Substitutions in a minibinder against RteC

The target is the RteC protein from Bacteroidales.

Target sequence: MNISEFQFRFLDIAEQIECTSKHSPLNLKETLNYWNILLSHLLELKDEETNSLKILRALEQLHQLLSIEEKNPSFSKNTTQTLTAWLSIEITLCSKNLSVSEKSPAKNNVSPLHWLTKANELLELINSLWYSAKIGADPGLELSYTGFVRCFEEFFNIKLKKLFDKRSQLSARKRNPTPLLDQLKSTYLKNITDLNSGK

Starting binder sequence: MTKEELREKLYEKIGDPDNLAAQMFEQRLAYNSELHDGDPEFVLARIEIAREILEEYKDGNEDIAALLDRIDDVIEALRELVEAAEAAQ

This is the structural model for those sequences.
């Protein structure tokens, strides 16, 4: 669901509320049911739209639209108050970063970082850290090789397909077994030399 | 703890999940990420904001005033669960 579809569905719900509450306000159960539907739509929007500022602006546009409608009401006061209460909550949560930073677990990234080069280069780095034993899990937690690799996959937003085939390929290298590690060392030394010389 | 464990502890304190304020709790729990799963502190923060905003509407709506009272039961239960989690550290 994109922003335009979300806003259209919001207004469709506004029409449903208007039809249901013609001359009497919704009861509390009805209000919460409509708020659950609106929340479901908002979560569907967040699955596709990753820019929280665009989501906030879309909610604010709907809030402003309902305010303008008070001068020439397409909707009753009951409908407007119900929707404005919901929008005020969600706008406040979004602006305080409480709803965006707490995205659905299925869609949340652990880190904003992505591995930009070959998967075999990342695995060379991971294996060197694994062999060095300089990284460990929390006390009392057993750490498998696969569990160790999974942590890096989550941090760098990459899937290492055919992990054990790749591990075997790396272990079988004869003529330049550490191309990434050598490059990292050279790059680091060059950069600290350049920084110290003022270049 | 998991979201299911938090539900069990909260509903033990406030009663039946058909409680209307329990629906507000579930709406705010849906925002917890996998990293915070059943963390009551994040849910408490969201419900406190919802309560503050709904307070502005109570004078025009007796049903909202009744909802605020039920939300206060949820808030008190969540505060107890946050305190219990802090004491276990």
């Amino acid at each position: 669901m994109n922003i335009s579809e979300f806003q259209f569905r919001f207004l469709d719900i506004a029409e449903q509320i208007e039809c249901t509450s013609k001359h009497s306000p919704l009861n509390l159960k009805e209000t919460l049911n409509y708020w659950n539907i609106l929340l479901s739509h908002l979560l569907e929007l967040k699955d596709e739209e990753t820019n929280s500022l665009k989501i906030l602006r879309a909610l604010e546009q709907l809030h402003q639209l309902l305010s303008i409608e008070e001068k020439n009401p397409s909707f009753s006061k009951n409908t407007t108050q119900t929707l404005t209460a919901w929008l005020s909550i969600e706008i406040t949560l979004c602006s305080k970063n409480l709803s965006v930073s707490e995205k659905s677990p299925a869609k949340n990234n652990v880190s904003p970082l992505h591995w930009l080069t070959k998967a075999n280069e990342l695995l060379e780095l991971i294996n060197s850290l694994w062999y060095s034993a300089k990284i460990g899990a929390d006390p009392g937690l057993e750490l498998s090789y696969t569990g160790f690799v999974r942590c890096f996959e989550e941090f760098f937003n990459i899937k290492l397909k055919k992990l054990f085939d790749k591990r075997s390929q790396l272990s079988a290298r004869k003529r330049n077994p550490t191309p990434l590690l050598d490059q990292l060392k050279s790059t680091y030394l060059k950069n600290i030399t350049d920084l110290n010389s003022g270049k | 703890m998991t979201k299911e464990e938090l539900r069990e502890k909260l509903y033990e304190k406030i009663g039946d999940p058909d409680n209307l304020a329990a629906q507000m709790f579930e709406q705010r729990l849906a925002y917890n990420s996998e990293l915070h799963d059943g963390d009551p502190e994040f849910v408490l923060a969201r419900i406190e904001i919802a309560r503050e905003i709904l307070e502005e509407y109570k004078d025009g709506n007796e049903d909202i005033a009744a909802l605020l009272d039920r939300i206060d039961d949820v808030i008190e239960a969540l505060r107890e669960l946050v305190e219990a989690a802090e004491a276990a550290q």

Every structure and binding effect described here is computed, not measured.

What happens when the binder's third helix receives p.Ile53Thr? Predicted affinity rises, and this mutant becomes the parent sequence. Ile53 lies against target Ser88, Ile89 and Thr92, whereas the smaller threonine lets go of Thr92. The binder shifts, moving its Leu20 from target Leu28, Lys29 and Leu32 to Ile17, Leu26, Trp35 and Thr82. Its loop residues Pro17 and Asp18 also gain hydrogen bonds to target Leu26 and Ser24, respectively. The benefit may come from this reseating more than from threonine itself.

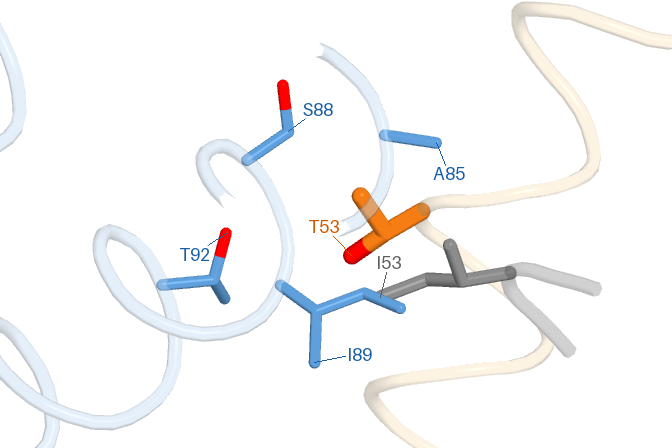
The p.Ile53Thr site, with the old side chain gray, the new one orange, and target Ala85, Ser88, Ile89 and Thr92 blue. The close-ups each come from a single predicted structure, whose polar contacts are dashed; the text goes by what most predictions agree on, which may be fewer bonds.

How does the new parent respond to p.Glu26Leu/p.His36Arg/p.Ile49Met? Predicted affinity falls steeply, and the mutant is dropped. In the parent, binder Glu26 touches target Leu32, His36 touches target Lys103, and Ile49 rests on target Thr92, Leu93 and Lys96. Arginine near a lysine could be repelled, but the mutant cannot be placed reliably on the target, so the cause stays open.

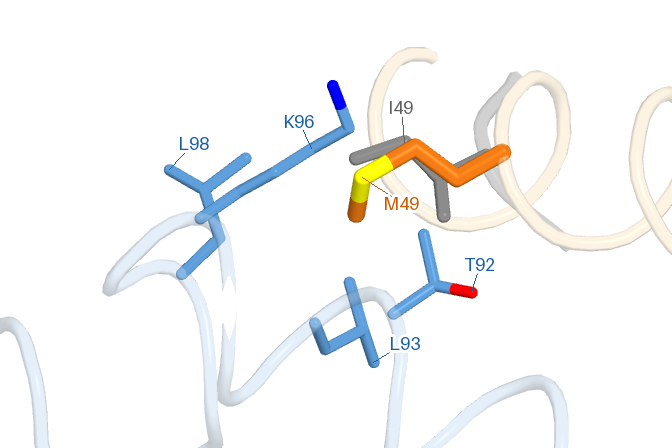
The p.Ile49Met substitution on the parent's pose, beside target Thr92, Leu93, Lys96 and Leu98.

What would you expect of p.Tyr31Glu/p.Arg46Glu/p.Tyr57Gln? It is predicted to diminish binding greatly, leaving no dependable bound structure. The parent's Tyr31 covers target Leu39 and Leu43, its Arg46 forms a salt bridge with target Glu102, and its Tyr57 hydrogen-bonds to target Ser88 and the Thr84 backbone. Putting a charge against leucines, reversing a paired charge and removing an aromatic ring could each be costly. The parent stays.

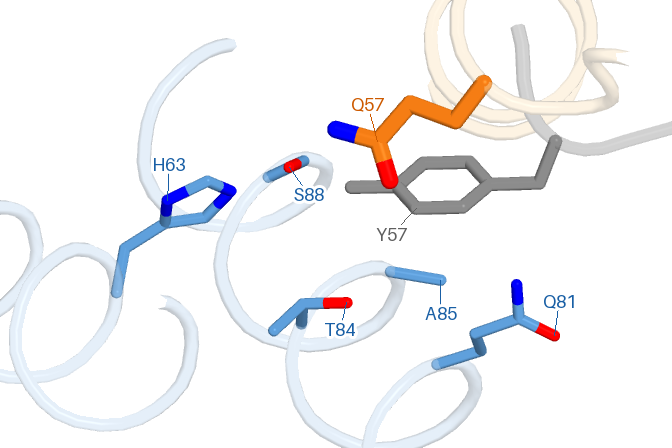
The p.Tyr57Gln substitution on the parent's pose, near target Thr84, Ala85 and Ser88.

Does p.Asp16Ile, in a binder loop, make a difference? Predicted affinity is essentially unchanged, and the substitution is not kept. Neither side chain holds a lasting contact with the target. The hydrogen bonds from neighbouring Pro17 and Asp18 disappear, which suggests that they contribute little.

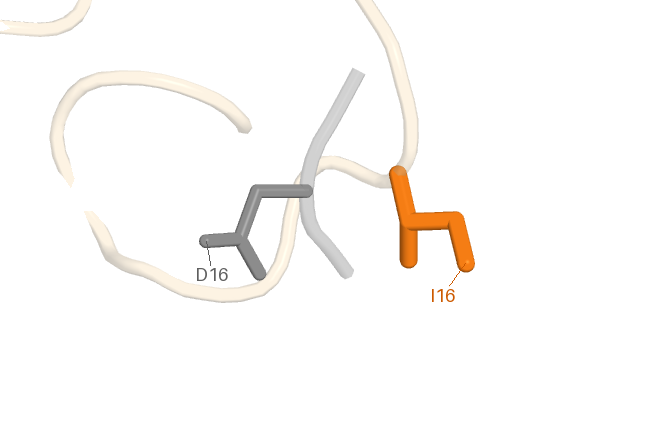
The p.Asp16Ile site, with no target residue near enough to draw.

Where does p.Met24Ser/p.Arg28Ser/p.Tyr31Phe/p.Tyr57Leu lead? Predicted affinity falls far below the parent's, and the binder's placement becomes uncertain. In the parent, Met24 nestles against target Trp35, Thr82 and Trp86, while Arg28 touches target Ile89 and pairs with Glu90. Serines are probably too short to fill either role, and leucine lacks the hydroxyl of binder Tyr57, but these effects cannot be separated.

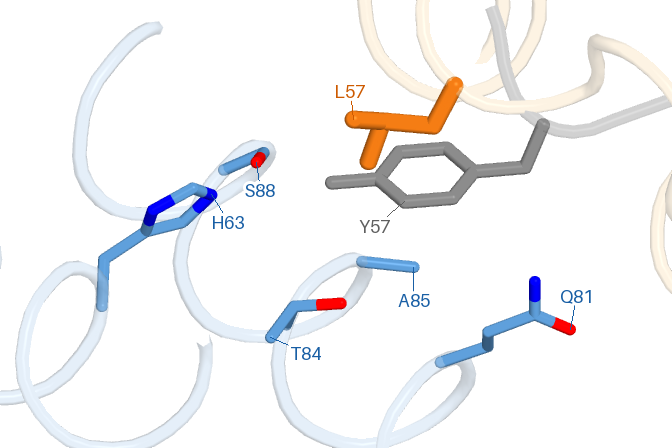
The p.Tyr57Leu substitution on the parent's pose, near target Thr84, Ala85 and Ser88.

Suppose the second helix takes p.Leu20Gly/p.Gln23Leu/p.Gln27Ile/p.Arg28Phe: what then? Predicted binding holds about level, so the parent sequence is retained. In a shifted pose, binder Gly20 only grazes target Trp35 and Thr82. The hydrogen bond to target Asn36 and the salt bridge to Glu90 are gone. However, binder Leu23 adds target Leu32, Ile27 adds target Leu32 and Leu39, and Phe28 adds target Leu93. New hydrophobic contact may offset the losses.

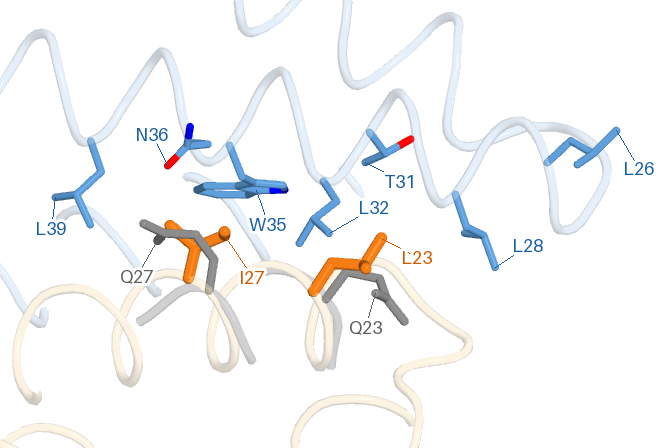
The p.Gln27Ile and p.Gln23Leu sites, with target Leu28, Thr31, Leu32, Trp35, Asn36 and Leu39.

And what of p.Asp18Ala/p.Gln27Leu/p.Leu35Met? A large fall in predicted affinity rules it out, and no credible complex emerges. The substitutions remove the side chains that hydrogen-bond to target Ser24 and Asn36, and alter the one touching target Pro105. Both bonds are also missing from the previous mutant, so their loss alone does not explain this result.

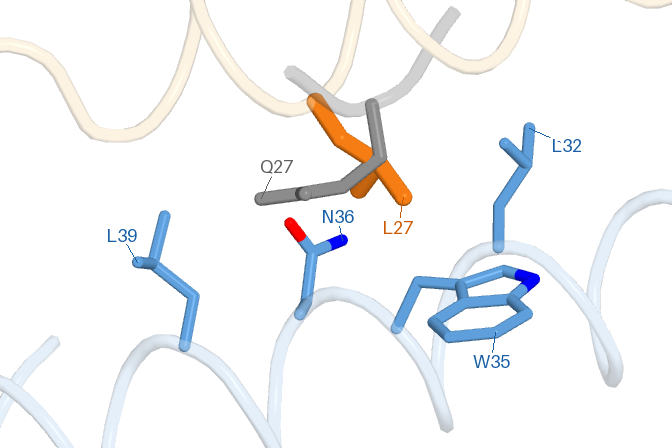
The p.Gln27Leu substitution on the parent's pose, with target Leu32, Trp35, Asn36 and Leu39.

How does p.Pro17Val/p.Arg28Tyr/p.Leu35Phe/p.Asp63Glu fare? It is predicted to diminish binding severely and is discarded. Valine loosens a loop that proline restrains, tyrosine cannot form a salt bridge with target Glu90, phenylalanine adds bulk by target Pro105, and glutamate lengthens the side chain bonded to target Asn78. Without a trustworthy pose, none can be singled out.

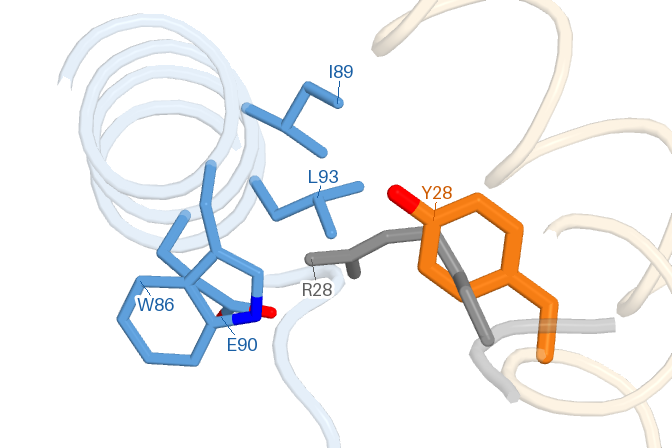
The p.Arg28Tyr substitution on the parent's pose, with target Trp86, Ile89, Glu90 and Leu93.

What does removing a methyl group, in p.Ala21Gly, do? Predicted affinity hardly moves, and alanine stays. Binder Ala21 only brushes target Thr82, and glycine has no stable contact. The binder slides, bringing its Leu20 onto target Leu28 and Leu32 and releasing its loop hydrogen bonds, so this end of the interface seems to allow more than one seating.

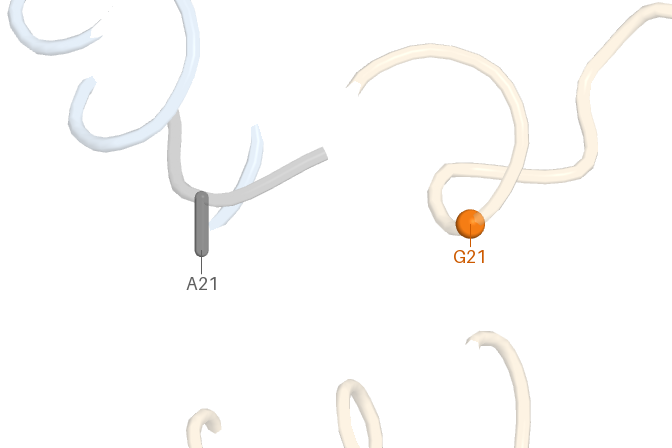
The p.Ala21Gly site, with the parent overlaid on the mutant's pose and no target residue in drawing range.

What about the neighbouring substitution p.Leu20Ser? Predicted affinity falls sharply, so leucine is retained. Binder Leu20 sits among target Ile17, Leu26, Trp35 and Thr82, whereas serine merely skims target Leu28 and Leu32 in a shifted pose. A small polar side chain probably suits this greasy patch poorly. Glycine is tolerated here in an earlier mutant, but alongside hydrophobic substitutions that may compensate.

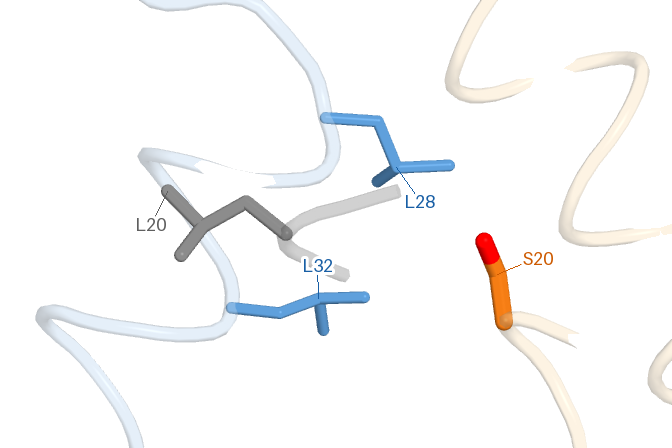
The p.Leu20Ser site, with the parent overlaid on the mutant's pose beside target Leu28 and Leu32.

Which way does p.Ala21Gln/p.Leu35Gln/p.Tyr57Leu/p.Asp63Gly go? It is predicted to diminish binding heavily, with no convincing docked arrangement, and the parent stands. Binder Tyr57 and Asp63 give up the groups that hydrogen-bond to target Thr84, Ser88 and Asn78. Glycine may also weaken the fourth helix, and the new glutamines near target Thr82 and Pro105 could share the blame.

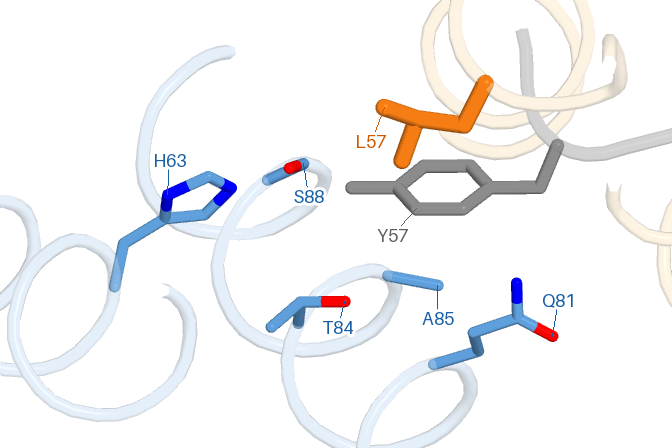
The p.Tyr57Leu substitution on the parent's pose, with target His63, Gln81, Thr84, Ala85 and Ser88.

What follows from p.Leu20Asn/p.Leu35Phe/p.Asp37Thr/p.Ala50Asn? Predicted affinity falls a long way, and the mutant is set aside. It adopts a different pose, with binder Asn20 touching target Leu32 and hydrogen-bonding to Asn33. Binder position 50 trades target Ile89 for a faint touch on Leu93, position 35 leaves target Pro105, and position 37 remains out of contact. As with serine, a polar residue at position 20 seems a poor replacement, although here it does not act alone.

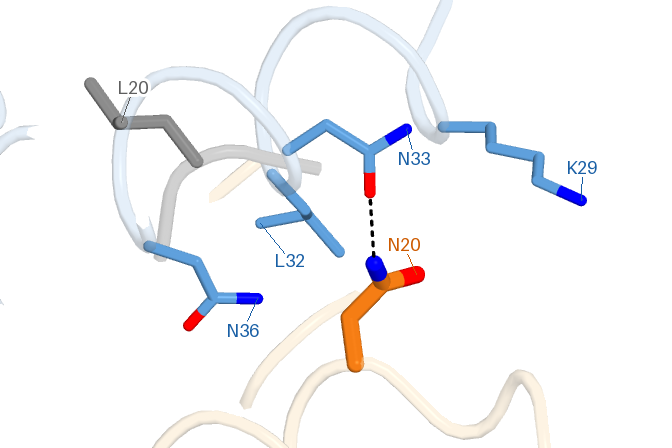
The p.Leu20Asn site, with the parent overlaid on the mutant's pose near target Lys29, Leu32, Asn33 and Asn36.

What is your guess for p.Asp16Ile/p.His36Phe/p.Glu80Asp? It is predicted to boost binding, and all three substitutions enter the parent sequence. None of the new side chains contacts the target consistently. Binder position 36 loses target Lys103 and the loop hydrogen bonds vanish, while binder Phe42 gains target Leu98. These contacts offer no clear explanation. Since p.Asp16Ile alone is neutral, the gain presumably needs at least one of its companions.

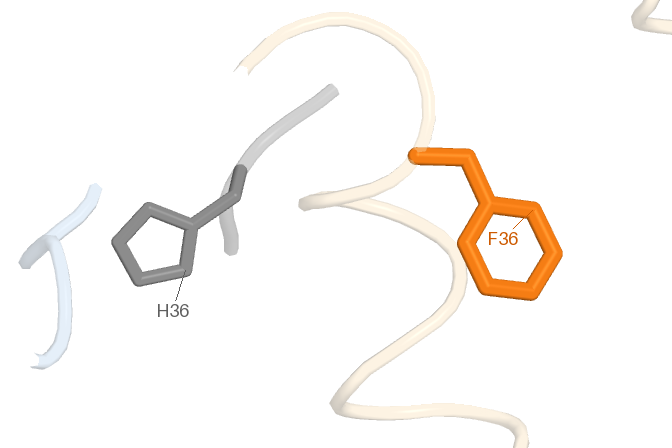
The p.His36Phe site, with the earlier binder overlaid on the mutant's pose and no target residue near enough to draw.

How does this parent take p.Gln23Glu/p.Phe42Glu/p.Ile49Thr? Predicted affinity falls drastically, no pose is well defined, and nothing is carried forward. The parent's Gln23 lies on target Leu28, Thr31 and Leu32, its Phe42 on target Leu98 and Arg150, and its Ile49 on target Thr92, Leu93 and Leu98. Each substitution brings charge or polarity against leucine, which plausibly makes shedding water more costly.

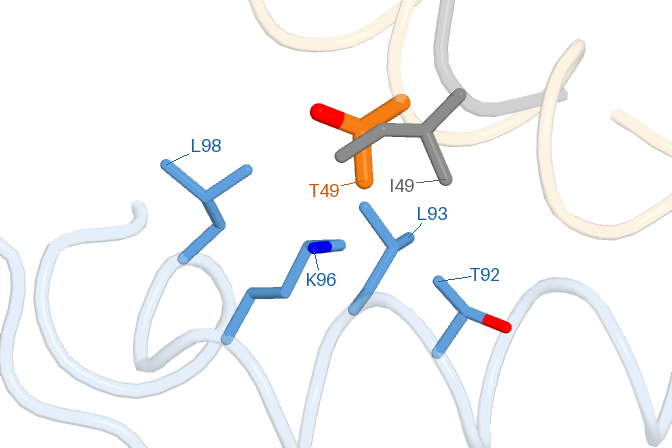
The p.Ile49Thr substitution on the parent's pose, with target Thr92, Leu93, Lys96 and Leu98.

What comes of p.Tyr31Lys/p.Ala50Val/p.Tyr57Lys? The combination is predicted to diminish binding greatly and is rejected. No reliable complex is available, but flexible, charged lysines would poorly mimic the rings that cover target Leu39 and Leu43 on one side and Thr84 and Ala85 on the other. Valine might also crowd target Ile89.

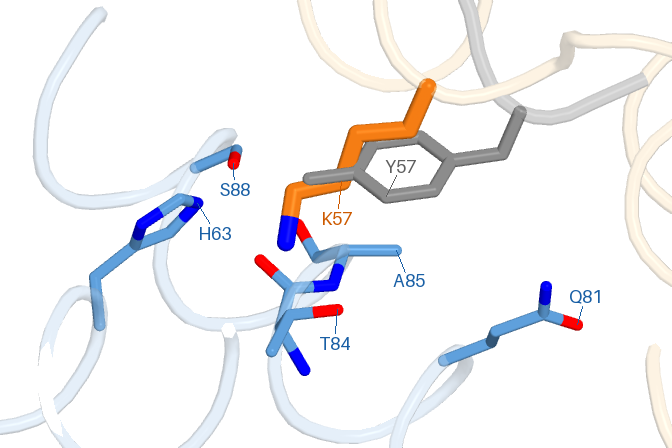
The p.Tyr57Lys substitution on the parent's pose, near target Thr84, Ala85 and Ser88.

How would you call p.Ile14Leu/p.Glu26Arg/p.Arg28Trp/p.Ala87Glu? Predicted affinity rises, making this the parent sequence. Binder Arg26 reaches target Leu32, where glutamate in the preceding parent has no steady partner. Binder Trp28 stays on target Ile89 and replaces the salt bridge to Glu90 with a hydrogen bond, as an indole offers both a broad face and a donor. The pose adjusts: binder Gln27 gains target Leu32 and a hydrogen bond to Asn36, while binder Phe42 leaves target Leu98. Binder positions 14 and 87 make no lasting contact, so Arg26 and Trp28 are the likelier contributors, though neither is tested alone.

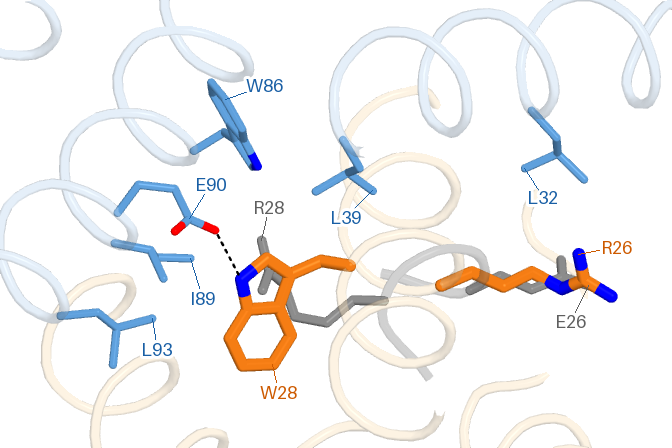
The p.Arg28Trp and p.Glu26Arg sites, with target Leu32, Leu39, Trp86, Ile89, Glu90 and Leu93.

What is the effect of p.Met24Leu/p.Gln27Tyr/p.Ala50Met/p.Tyr57His? Predicted affinity falls steeply, and the parent remains. Binder positions 24, 50 and 57 keep their partners, including the hydrogen bond to target Ser88. Binder Tyr27 reaches target Leu39 but does not bond to Asn36, and a shift pulls binder Arg26 off target Leu32. These modest changes hardly account for so large a loss. Keeping the same neighbours may not mean fitting them equally well.

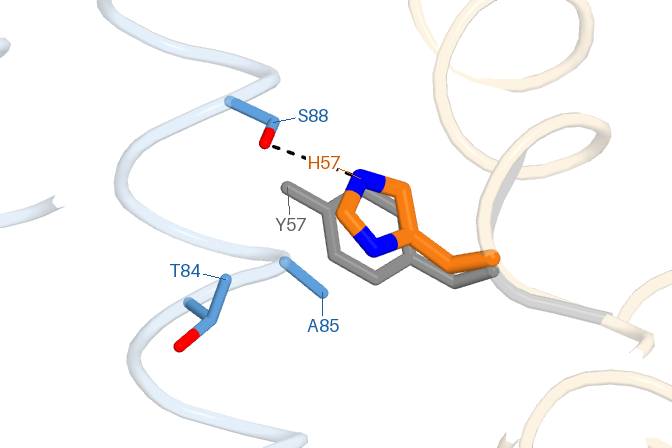
The p.Tyr57His site, with the parent overlaid on the mutant's pose beside target Thr84, Ala85 and Ser88.

What does p.Leu54Pro do in the third helix? It is predicted to diminish binding severely and is not adopted. Binder Leu54 leans on target Ile89, while the mutant finds no dependable position. Proline lacks the backbone hydrogen needed for helical bonding, so it probably distorts the stretch carrying binder Thr53 and Tyr57.

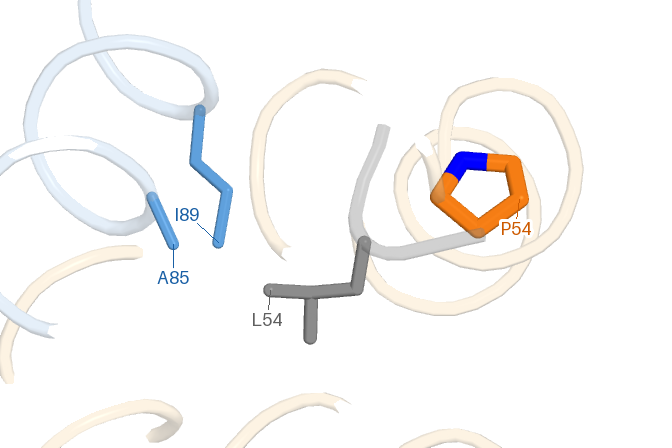
The p.Leu54Pro substitution on the parent's pose, with target Ala85 and Ile89.

The best design overall therefore carries p.Ile14Leu/p.Asp16Ile/p.Glu26Arg/p.Arg28Trp/p.His36Phe/p.Ile53Thr/p.Glu80Asp/p.Ala87Glu. Its predicted binding is far stronger than that of the starting binder, and its interface is modelled with confidence.

Final binder sequence: MTKEELREKLYEKLGIPDNLAAQMFRQWLAYNSELFDGDPEFVLARIEIARETLEEYKDGNEDIAALLDRIDDVIEALRDLVEAAEEAQ

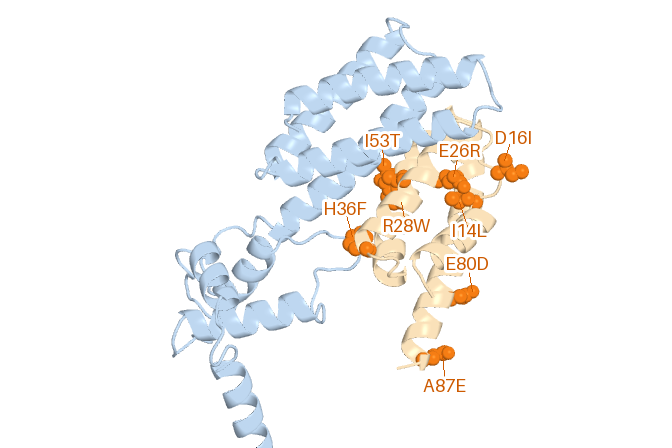
The whole final complex, with the target pale blue, the binder pale orange, and side chains that differ from the start as orange spheres.

So what does RteC want from a binder? The predictions favor a largely hydrophobic face on the second and third helices, supported by hydrogen bonds. On the second helix, that means nonpolar Leu20 and Met24 against target Trp35 and Thr82, uncharged Gln23 and long-chained Arg26 by target Leu32, Gln27 bonding to target Asn36, and aromatic Tyr31 over target Leu39. Binder position 28 is well served by a side chain that covers target Ile89 while donating a hydrogen bond to Glu90.

On the third helix, the predictions favor hydrophobic Ile49 on target Thr92 and Leu93, and small Ala50 and Thr53 with Leu54 around target Ile89. They also favor binder Tyr57 lying across target Thr84 and Ala85 and bonding to Ser88. Every mutant replacing it fares much worse, although always with other substitutions present. The clearest things to avoid are serine at binder position 20 and proline at 54, each tested alone. The combined mutants also argue, less directly, against placing charges at binder positions 23, 31, 42 and 57.